Nanobody design against a Nostocales mobilization protein

The nanobody covered a helical surface of the target, a mobilization protein from Nostocales. Alanines and leucines gave this surface nonpolar patches, which lay among histidines, polar side chains and several positively charged residues. All complexes described here were computer models, and every outcome was a prediction drawn from them rather than a measurement.

Target sequence: MQKNTQRQEQSQNSCYRTQVVRMRVTQVEKEDLAKRTAQSGEKTLSDYLRKRAFEFAPRPEMPEINQEVARELRRMSAHLHSLALFAQRALAAGQMPKQNYEILREFGRQLAEYHLELKGKVLQQRIEQQDSCGGMG

Starting nanobody sequence: QVQLQESGGGLVQAGGSLRLSCAASGIVIGFSPLAWYRQTPGKQRERIAIIFSNGDADYVDSVKGRFTISRDDAKNTMYLQMNSLIPEDTAVYYCNLIFDFGLRERHFWGRGTQVTVSS

Modelled complex:
């Protein structure tokens, strides 16, 4: 009996708002939100918050494999950062040609560029997928 | 291993001048932005001047026109010329180097030098 009722409610409520989100606010924040709701013309604070939250798309999450690659690029960058500090010591002591250090700087720059490019591609893919679902406001 | 050492602080009368120096070792400053911060007891450190590797400088309003940040990359040293000092300039002054490499930014700090401006 209870399992069938839950299954029917889930099927019938796929587009209905059946879930609750809670947050704690200060008294000043509560008063400000109430003023913003009144100024917006929305009937309720919940309507105002929902409309404002969905007005701006969140940053898409990277796929798990791309997140693993991004983590590895960060680790490699941390190793290069440590090597660059060691190289700076040699450069300051006159024990390293400046050209060798500049090659290392170029590797650091390229690694940072790949990391940004990877994150940018994930963001673009998420934005395109969100457009296919349409406005469930 | 990276060490920044401030010098040139001390006691000075209001209206006077001081020149602070920050000598770096274990790192070549020419690739990095450099900054001066100051701190009075009970307050957070405040960045008052920054100079970039191309020589461009920026200042907070309270010191603009009175303080001049400069760098001598050949001597691996940064300077702060402080003119028209007022008692409100009394603080510990710290030099800061920003090592931005790859995906990480790391700050190196000196130990600080006291500047005291008497009325």
């Amino acid at each position: 009996m209870q399992k069938n009722t839950q299954r029917q409610e889930q099927s019938q409520n796929s587009c209905y708002r059946t879930q609750v989100v809670r947050m704690r606010v200060t008294q000043v924040e509560k008063e400000d939100l109430a003023k913003r709701t009144a100024q917006s013309g929305e009937k309720t604070l919940s309507d105002y918050l929902r409309k404002r939250a969905f007005e701006f798309a969140p940053r898409p999450e990277m796929p798990e494999i791309n997140q693993e690659v991004a983590r590895e690029l960060r680790r490699m960058s941390a190793h290069l950062h440590s090597l660059a500090l060691f190289a700076q010591r040699a450069l300051a002591a006159g024990q390293m040609p400046k050209q060798n250090y500049e090659i290392l700087r170029e590797f650091g720059r390229q690694l940072a560029e790949y990391h940004l490019e990877l994150k940018g591609k994930v963001l673009q893919q998420r934005i395109e997928q969100q457009d296919s679902c349409g406005g469930m406001g | 291993q990276v060490q920044l050492q401030e010098s040139g602080g001390g006691l000075v009368q209001a209206g006077g001048s001081l020149r602070l120096s920050c000598a770096a070792s274990g790192i070549v400053i020419g690739f990095s932005p450099l900054a001066w911060y100051r701190q009075t007891p009970g307050k957070q450190r405040e960045r008052i001047a920054i100079i970039f590797s191309n020589g461009d400088a920026d200042y907070v309003d309270s010191v603009k026109g009175r303080f001049t940040i400069s760098r001598d990359d050949a001597k691996n040293t940064m300077y702060l010329q402080m003119n028209s000092l007022i008692p409100e300039d009394t603080a510990v002054y710290y030099c800061n180097l920003i090592f931005d490499f790859g995906l990480r930014e790391r700050h190196f700090w000196g130990r600080g030098t006291q500047v005291t401006v008497s009325s």

Residues were numbered sequentially along each chain, without an antibody numbering scheme. In the starting model, the binder's CDR1 loop lay against the target around Gln88, Leu91 and Tyr101, while CDR3 spread across the area around Ser77, His81, Ala84 and Ala112. Each candidate was made from the best design so far, called the parent, and compared with it.

Candidate 1. Changing Leu103 to Ser and Phe108 to Met, both in CDR3, was predicted to be harmful. In the parent, Leu103 rested against target Arg74, Ser77, Ala112 and His115, with a backbone hydrogen bond to Ser77, while Phe108 covered target Leu85. The candidate could not be placed reliably on the target. Both changes reduced nonpolar bulk, which may have cost packing, but their shares could not be separated here.

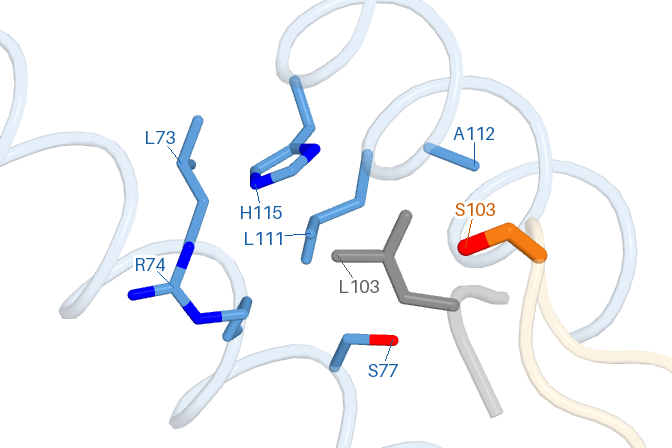
Leu103 to Ser on the parent's pose, with the old side chain in gray, the new one in orange, and target residues including Arg74, Ser77, Ala112 and His115 in blue. These views use one predicted model apiece and draw its polar contacts as dashes; a bond that most other predictions lack is treated as absent in the text.

Candidate 2. With Ile27 to Pro in CDR1, the nanobody was less likely to bind, by the model. Ile27 had leaned on target Gln88, and no dependable pose emerged for the proline variant. Proline restricts the backbone, so it may also have disturbed the neighboring backbone hydrogen bond between binder Val28 and target Gln88.

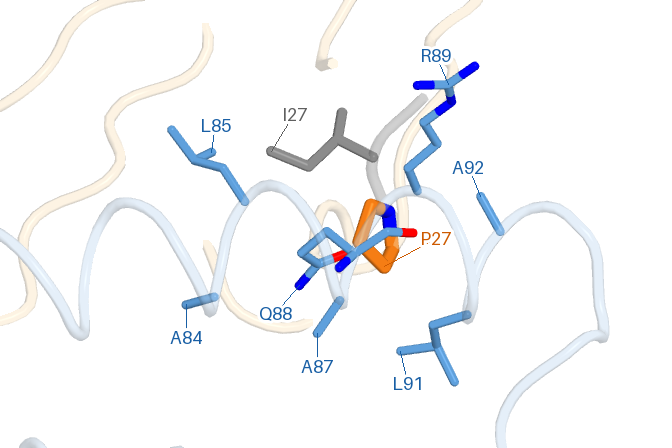
Ile27 to Pro on the parent's pose, near target Leu85, Gln88, Arg89 and Ala92.

Candidate 3. Gly26 to Met in CDR1, combined with Leu103 to Asn and Arg104 to Lys in CDR3, was inferior by the score. Gly26 had only grazed target Gln88, Arg89 and Ala92, and Arg104 had lain across target Ala78 and His81. The new contacts were uncertain. Asparagine put a polar amide where leucine had met target Ala112 and His115, a plausible cost, though either of the other changes could have contributed.

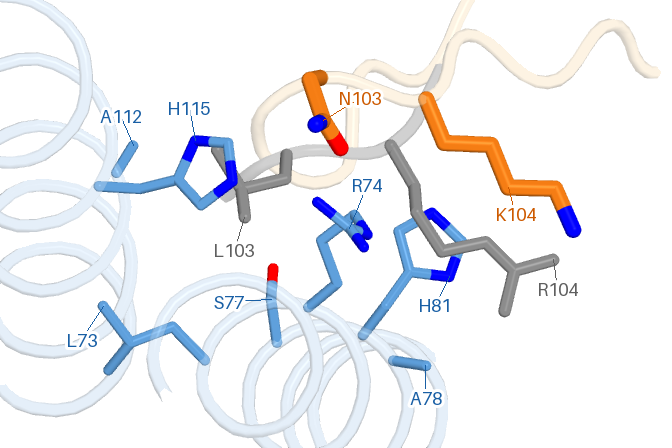
Leu103 to Asn and Arg104 to Lys on the parent's pose, with target Arg74, Ser77, Ala78, His81 and His115.

Candidate 4. Leu103 to Gly, made alone, was predicted to be harmful. It removed the side chain that had sat between target Arg74 and Ser77 on one side and Ala112 and His115 on the other, and the model found no convincing placement. Lost nonpolar packing was a likely cause, consistent with the serine and asparagine variants, and glycine may also have loosened the loop.

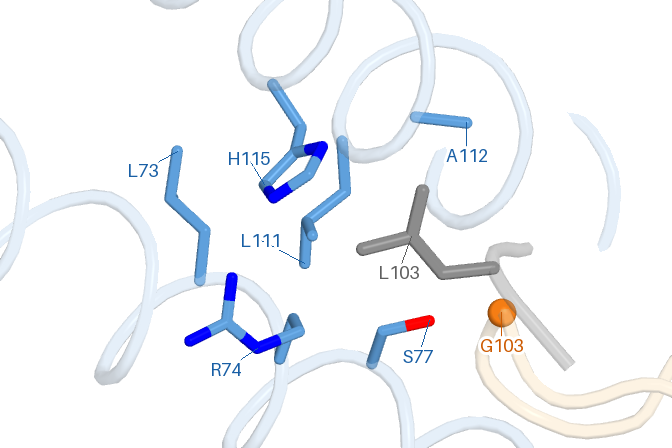
Leu103 to Gly on the parent's pose, among target Arg74, Ser77, Ala112 and His115.

Candidate 5. The CDR3 pair Arg106 to Ser and His107 to Asp made binding less likely, by the model. Arg106 had only brushed target His81 and Leu85, and His107 had no consistent partner on the target. The candidate's pose was unresolved, and these sparse contacts did not explain the result.

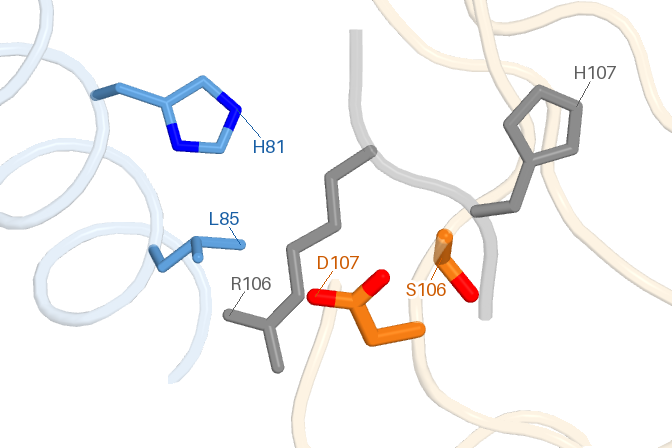
Arg106 to Ser and His107 to Asp on the parent's pose, with target His81 and Leu85.

Candidate 6. Phe99 to Lys in CDR3 gave a design that was inferior by the score. The phenylalanine ring had covered target His81, Ala84, Leu85 and Gln88, successive turns of one helix face. No trustworthy pose was obtained with lysine. A flexible, charged side chain was probably a poor substitute on this partly nonpolar patch, since burying a charge without a partner is costly.

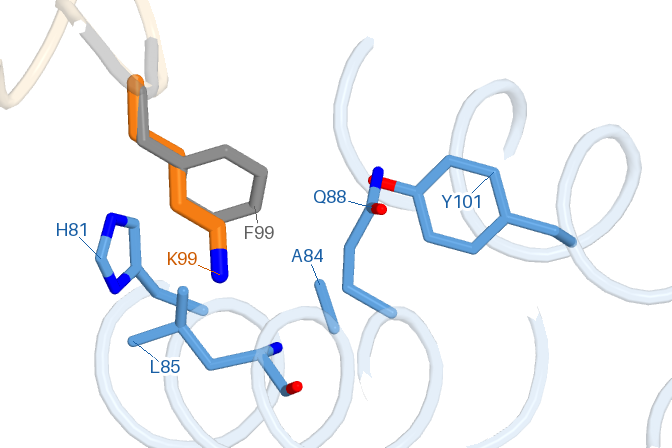
Phe99 to Lys on the parent's pose, facing target His81, Ala84, Leu85 and Gln88.

Candidate 7. Val28 to Asn in CDR1 and Arg106 to Tyr in CDR3 were together predicted to be harmful. Besides its backbone hydrogen bond to target Gln88, Val28 had made nonpolar contact with target Leu91 and Ala92, whereas Arg106 was peripheral. A polar amide may have suited that nonpolar spot less well, but the placement was uncertain and neither change was tested alone.

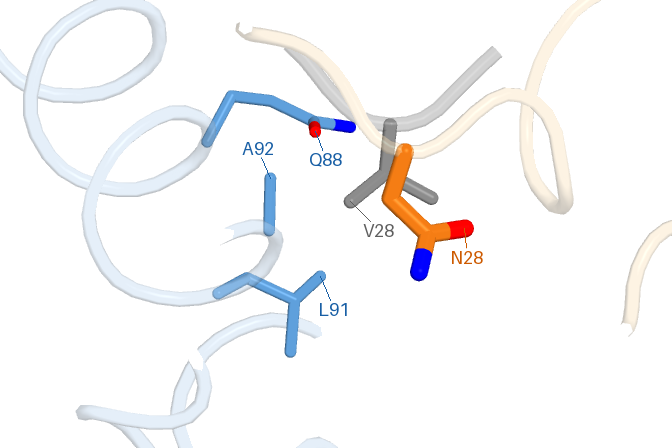
Val28 to Asn beside target Gln88, Leu91 and Ala92.

Candidate 8. A design carrying Phe99 to Ile and Gly102 to Asn, both in CDR3, was less likely to bind, by the model. Gly102 had made only glancing contact with target Ser77, Gly108 and Ala112, and no reliable pose showed what replaced it. Isoleucine kept position 99 nonpolar but lacked the broad ring that had covered target His81 and Leu85. Either that loss or the reduced backbone freedom at position 102 could have mattered.

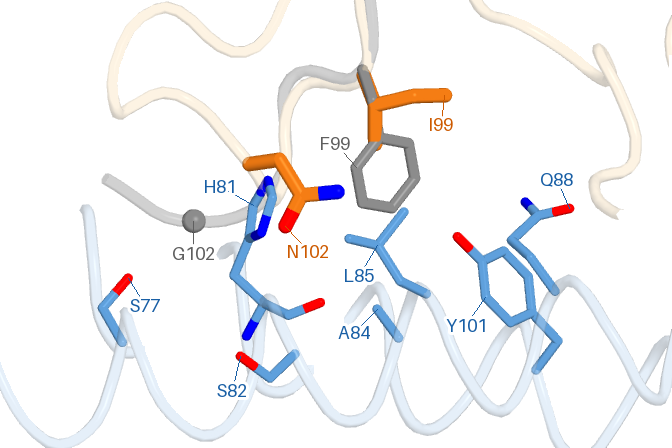
Phe99 to Ile and Gly102 to Asn on the parent's pose, with target Ser77, His81, Ala84 and Leu85.

Candidate 9. On its own, Phe108 to Met in CDR3 was inferior by the score. Phe108 had rested on target Leu85, and the methionine variant could not be positioned with confidence. Since both side chains are nonpolar, the result suggested that the ring's shape or rigidity mattered, either for this contact or for supporting the loop.

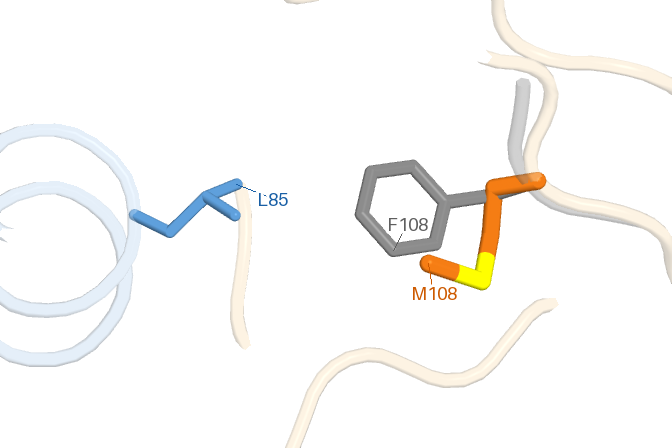
Phe108 to Met on the parent's pose, next to target Leu85.

Candidate 10. Arg104 to Phe in CDR3 was predicted to be helpful. Arginine had contacted target Ala78 and His81, and phenylalanine kept these contacts while extending to target Arg74 and Ser77. The flat ring probably covered the small serine and alanine side chains more fully, and removing a positive charge near target Arg74 may also have helped. This candidate became the parent.

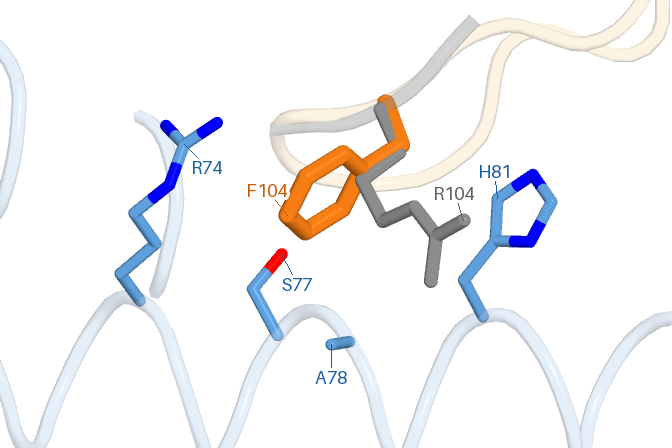
Arg104 to Phe against target Arg74, Ser77, Ala78 and His81.

Candidate 11. Gly102 to Trp in CDR3 left the nanobody less likely to bind, by the model. Where glycine had hardly reached the target, tryptophan lay against target Gly108, Arg109 and Ala112 and formed a hydrogen bond to the backbone of target Arg105. However, binder Leu103 lost its backbone hydrogen bond to target Ser77. Accommodating the large indole may have cost the loop more than these particular contacts repaid.

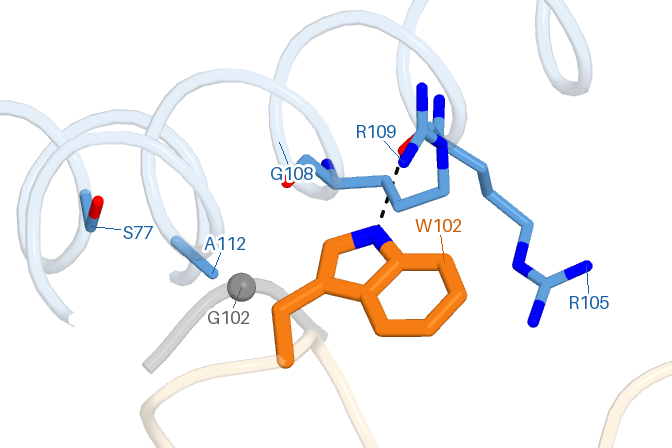
Gly102 to Trp with target Ser77, Arg105, Gly108, Arg109 and Ala112.

Candidate 12. Gly26 to Ser in CDR1 was far inferior by the score. Glycine had merely skimmed target Gln88, Arg89 and Ala92, yet the serine variant had no dependable pose. The contacts did not account for so large a drop. The loop may have needed a backbone shape that favors glycine, which would also fit the methionine variant in candidate 3.

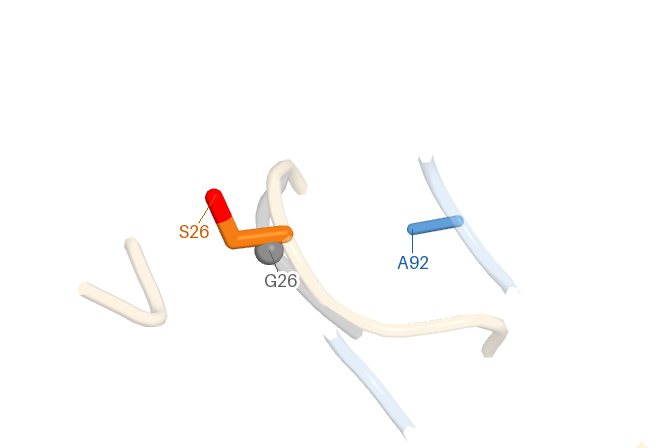
Gly26 to Ser on the parent's pose, near target Ala92.

Candidate 13. The CDR1 change Phe31 to Leu was predicted to be harmful. In the parent, the ring touched target Leu91, Lys98, Tyr101 and Arg105, of which leucine retained only Arg105. The smaller side chain apparently could not span this patch, where a tyrosine ring and the hydrocarbon stems of lysine and arginine offered good surfaces for an aromatic partner.

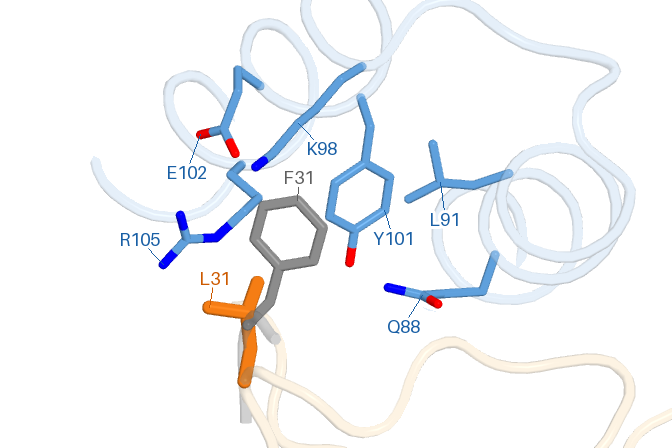
Phe31 to Leu among target Leu91, Lys98, Tyr101 and Arg105.

Candidate 14. Pairing Phe31 to Trp in CDR1 with Phe101 to Met in CDR3 made the design far less likely to bind, by the model. Binder Phe101 had sat centrally, against target Leu80, His81, Ala84, Leu104, Arg105 and Gly108, and Phe31 had also met target Arg105. Altering both rings at once may have upset their shared packing, but without a credible pose the loss could not be assigned to either.

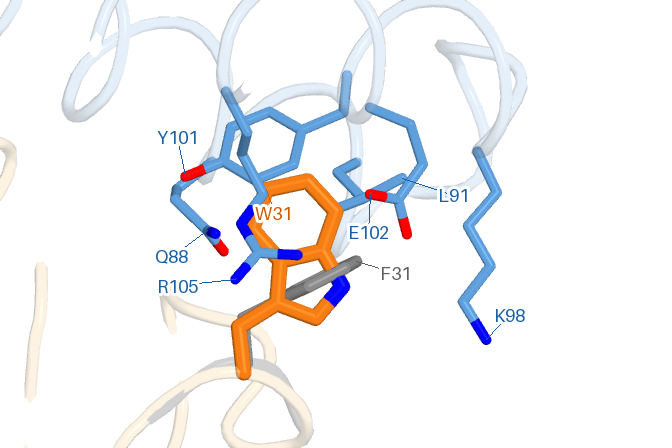
Phe31 to Trp on the parent's pose, with target Leu91, Lys98, Tyr101, Glu102 and Arg105.

Candidate 15. Phe31 to Trp in CDR1, with Asp100 to Glu in CDR3, was superior by the score. Tryptophan preserved the contacts with target Leu91, Lys98, Tyr101 and Arg105, and added packing and a hydrogen bond with target Glu102. Its indole NH offers a donor that phenylalanine lacks. Neither acidic residue at binder position 100 touched the target consistently, so tryptophan was the more visible explanation, although its effect was not isolated. Both changes were carried forward.

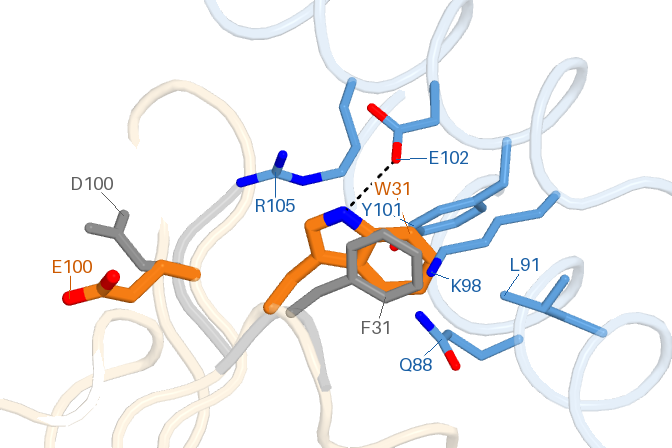
Phe31 to Trp and Asp100 to Glu, with target Leu91, Lys98, Tyr101, Glu102 and Arg105.

Candidate 16. The CDR3 changes Phe101 to Met, Gly102 to Phe and Arg106 to Glu were jointly predicted to be helpful. Met101 stayed against target Leu80, His81, Ala84 and Arg105 but gave up Leu104 and Gly108. Beside it, Phe102 covered target Arg105, Gly108 and Arg109. Arg106 had rested on target Leu85 in this parent, whereas Glu106 formed a hydrogen bond to target His81. Binder Glu100 also gained a salt bridge and a backbone hydrogen bond with target Arg105, while binder Leu103 lost its backbone hydrogen bond to target Ser77. That bond had also disappeared in candidate 11, and Met101 had appeared in candidate 14, so the gain probably depended on how the loop fitted as a whole. This design became the parent.

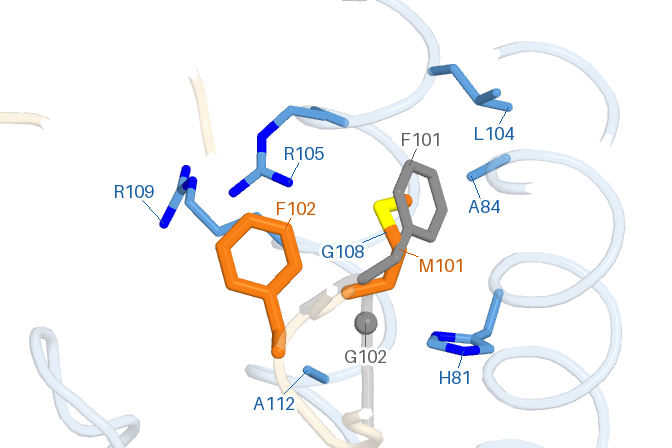
Phe101 to Met and Gly102 to Phe, with the old binder laid onto the new pose, near target His81, Ala84, Arg105, Gly108 and Arg109.

Candidate 17. Leu103 to Ile, His107 to Asn and Phe108 to Leu, all in CDR3, produced a design far inferior by the score. Ile103 still met target Ser77, Ala112 and His115 but traded Leu116 for Arg74. Binder position 107 remained without a steady contact, and Leu108 lost the ring's contact with target Leu85. The binder shifted, and its Glu100 lost the salt bridge and backbone hydrogen bond with target Arg105. These conservative changes seemed to alter the wider fit, with the loss at position 108 echoing candidate 9.

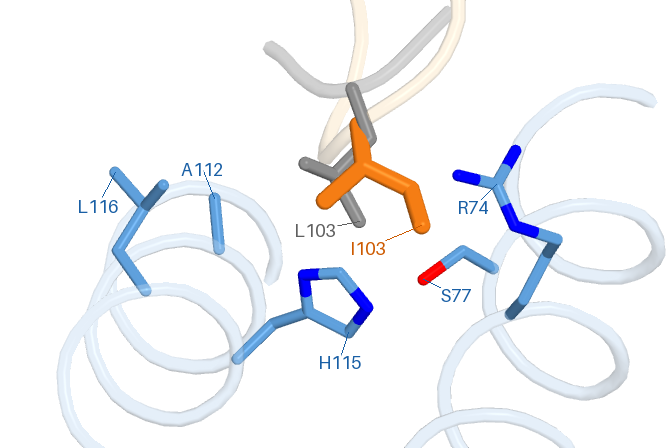
Leu103 to Ile among target Arg74, Ser77, Ala112, His115 and Leu116.

Candidate 18. Ile50 to Leu in CDR2 was predicted to be harmless, leaving the design about level with the parent. Neither side chain made a lasting contact with the target, so exchanging these similar nonpolar residues probably had little bearing on the interface. The parent was retained.

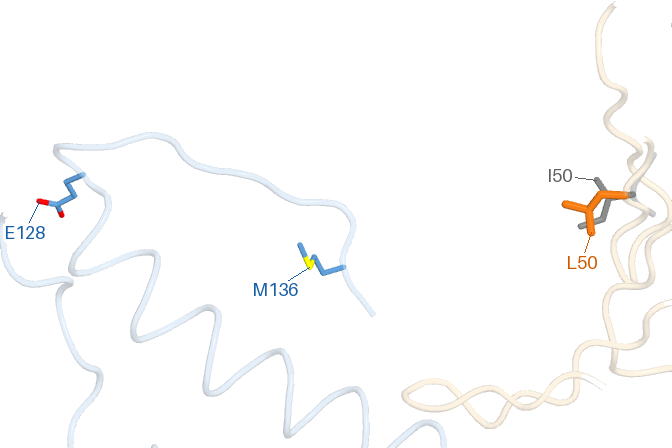
Ile50 to Leu, shown with target Glu128 and Met136.

The best design overall was candidate 16, which carried Phe31 to Trp, Asp100 to Glu, Phe101 to Met, Gly102 to Phe, Arg104 to Phe and Arg106 to Glu. It was far superior to the starting nanobody by the score, and its interface was predicted with moderate confidence.

Final nanobody sequence: QVQLQESGGGLVQAGGSLRLSCAASGIVIGWSPLAWYRQTPGKQRERIAIIFSNGDADYVDSVKGRFTISRDDAKNTMYLQMNSLIPEDTAVYYCNLIFEMFLFEEHFWGRGTQVTVSS

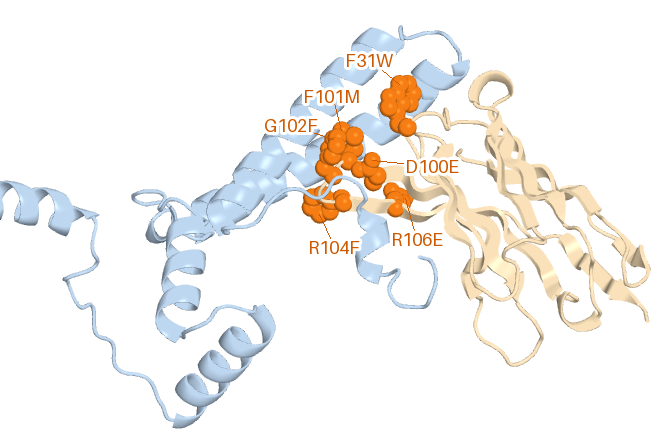
The whole final complex, with the target in pale blue, the binder in pale orange and the side chains that differ from the start as orange spheres.

The predictions favored a binder that covered this target's helices with broad, largely aromatic side chains from CDR1 and CDR3. In CDR1, Ile27 and Val28 supplied nonpolar contact around target Gln88, Leu91 and Ala92. Binder position 31 suited a large ring, with tryptophan also able to form a hydrogen bond to target Glu102. In CDR3, the preferred residues were Phe99 over target Ala84, Leu103 against target Ala112 and His115, Phe104 over target Ser77 and Ala78, and Phe108 on target Leu85. Binder Met101, Phe102 and Glu106 were favored as a set, in an arrangement that paired Glu100 with target Arg105 and Glu106 with target His81.

The predictions argued against replacing binder Gly26, placing proline at 27 or lysine at 99, shrinking the ring at 31, making 103 small or polar, and removing the ring at 108. Added bulk was not enough by itself, as tryptophan at 102 showed, so changes in the middle of CDR3 were best judged together with their neighbors.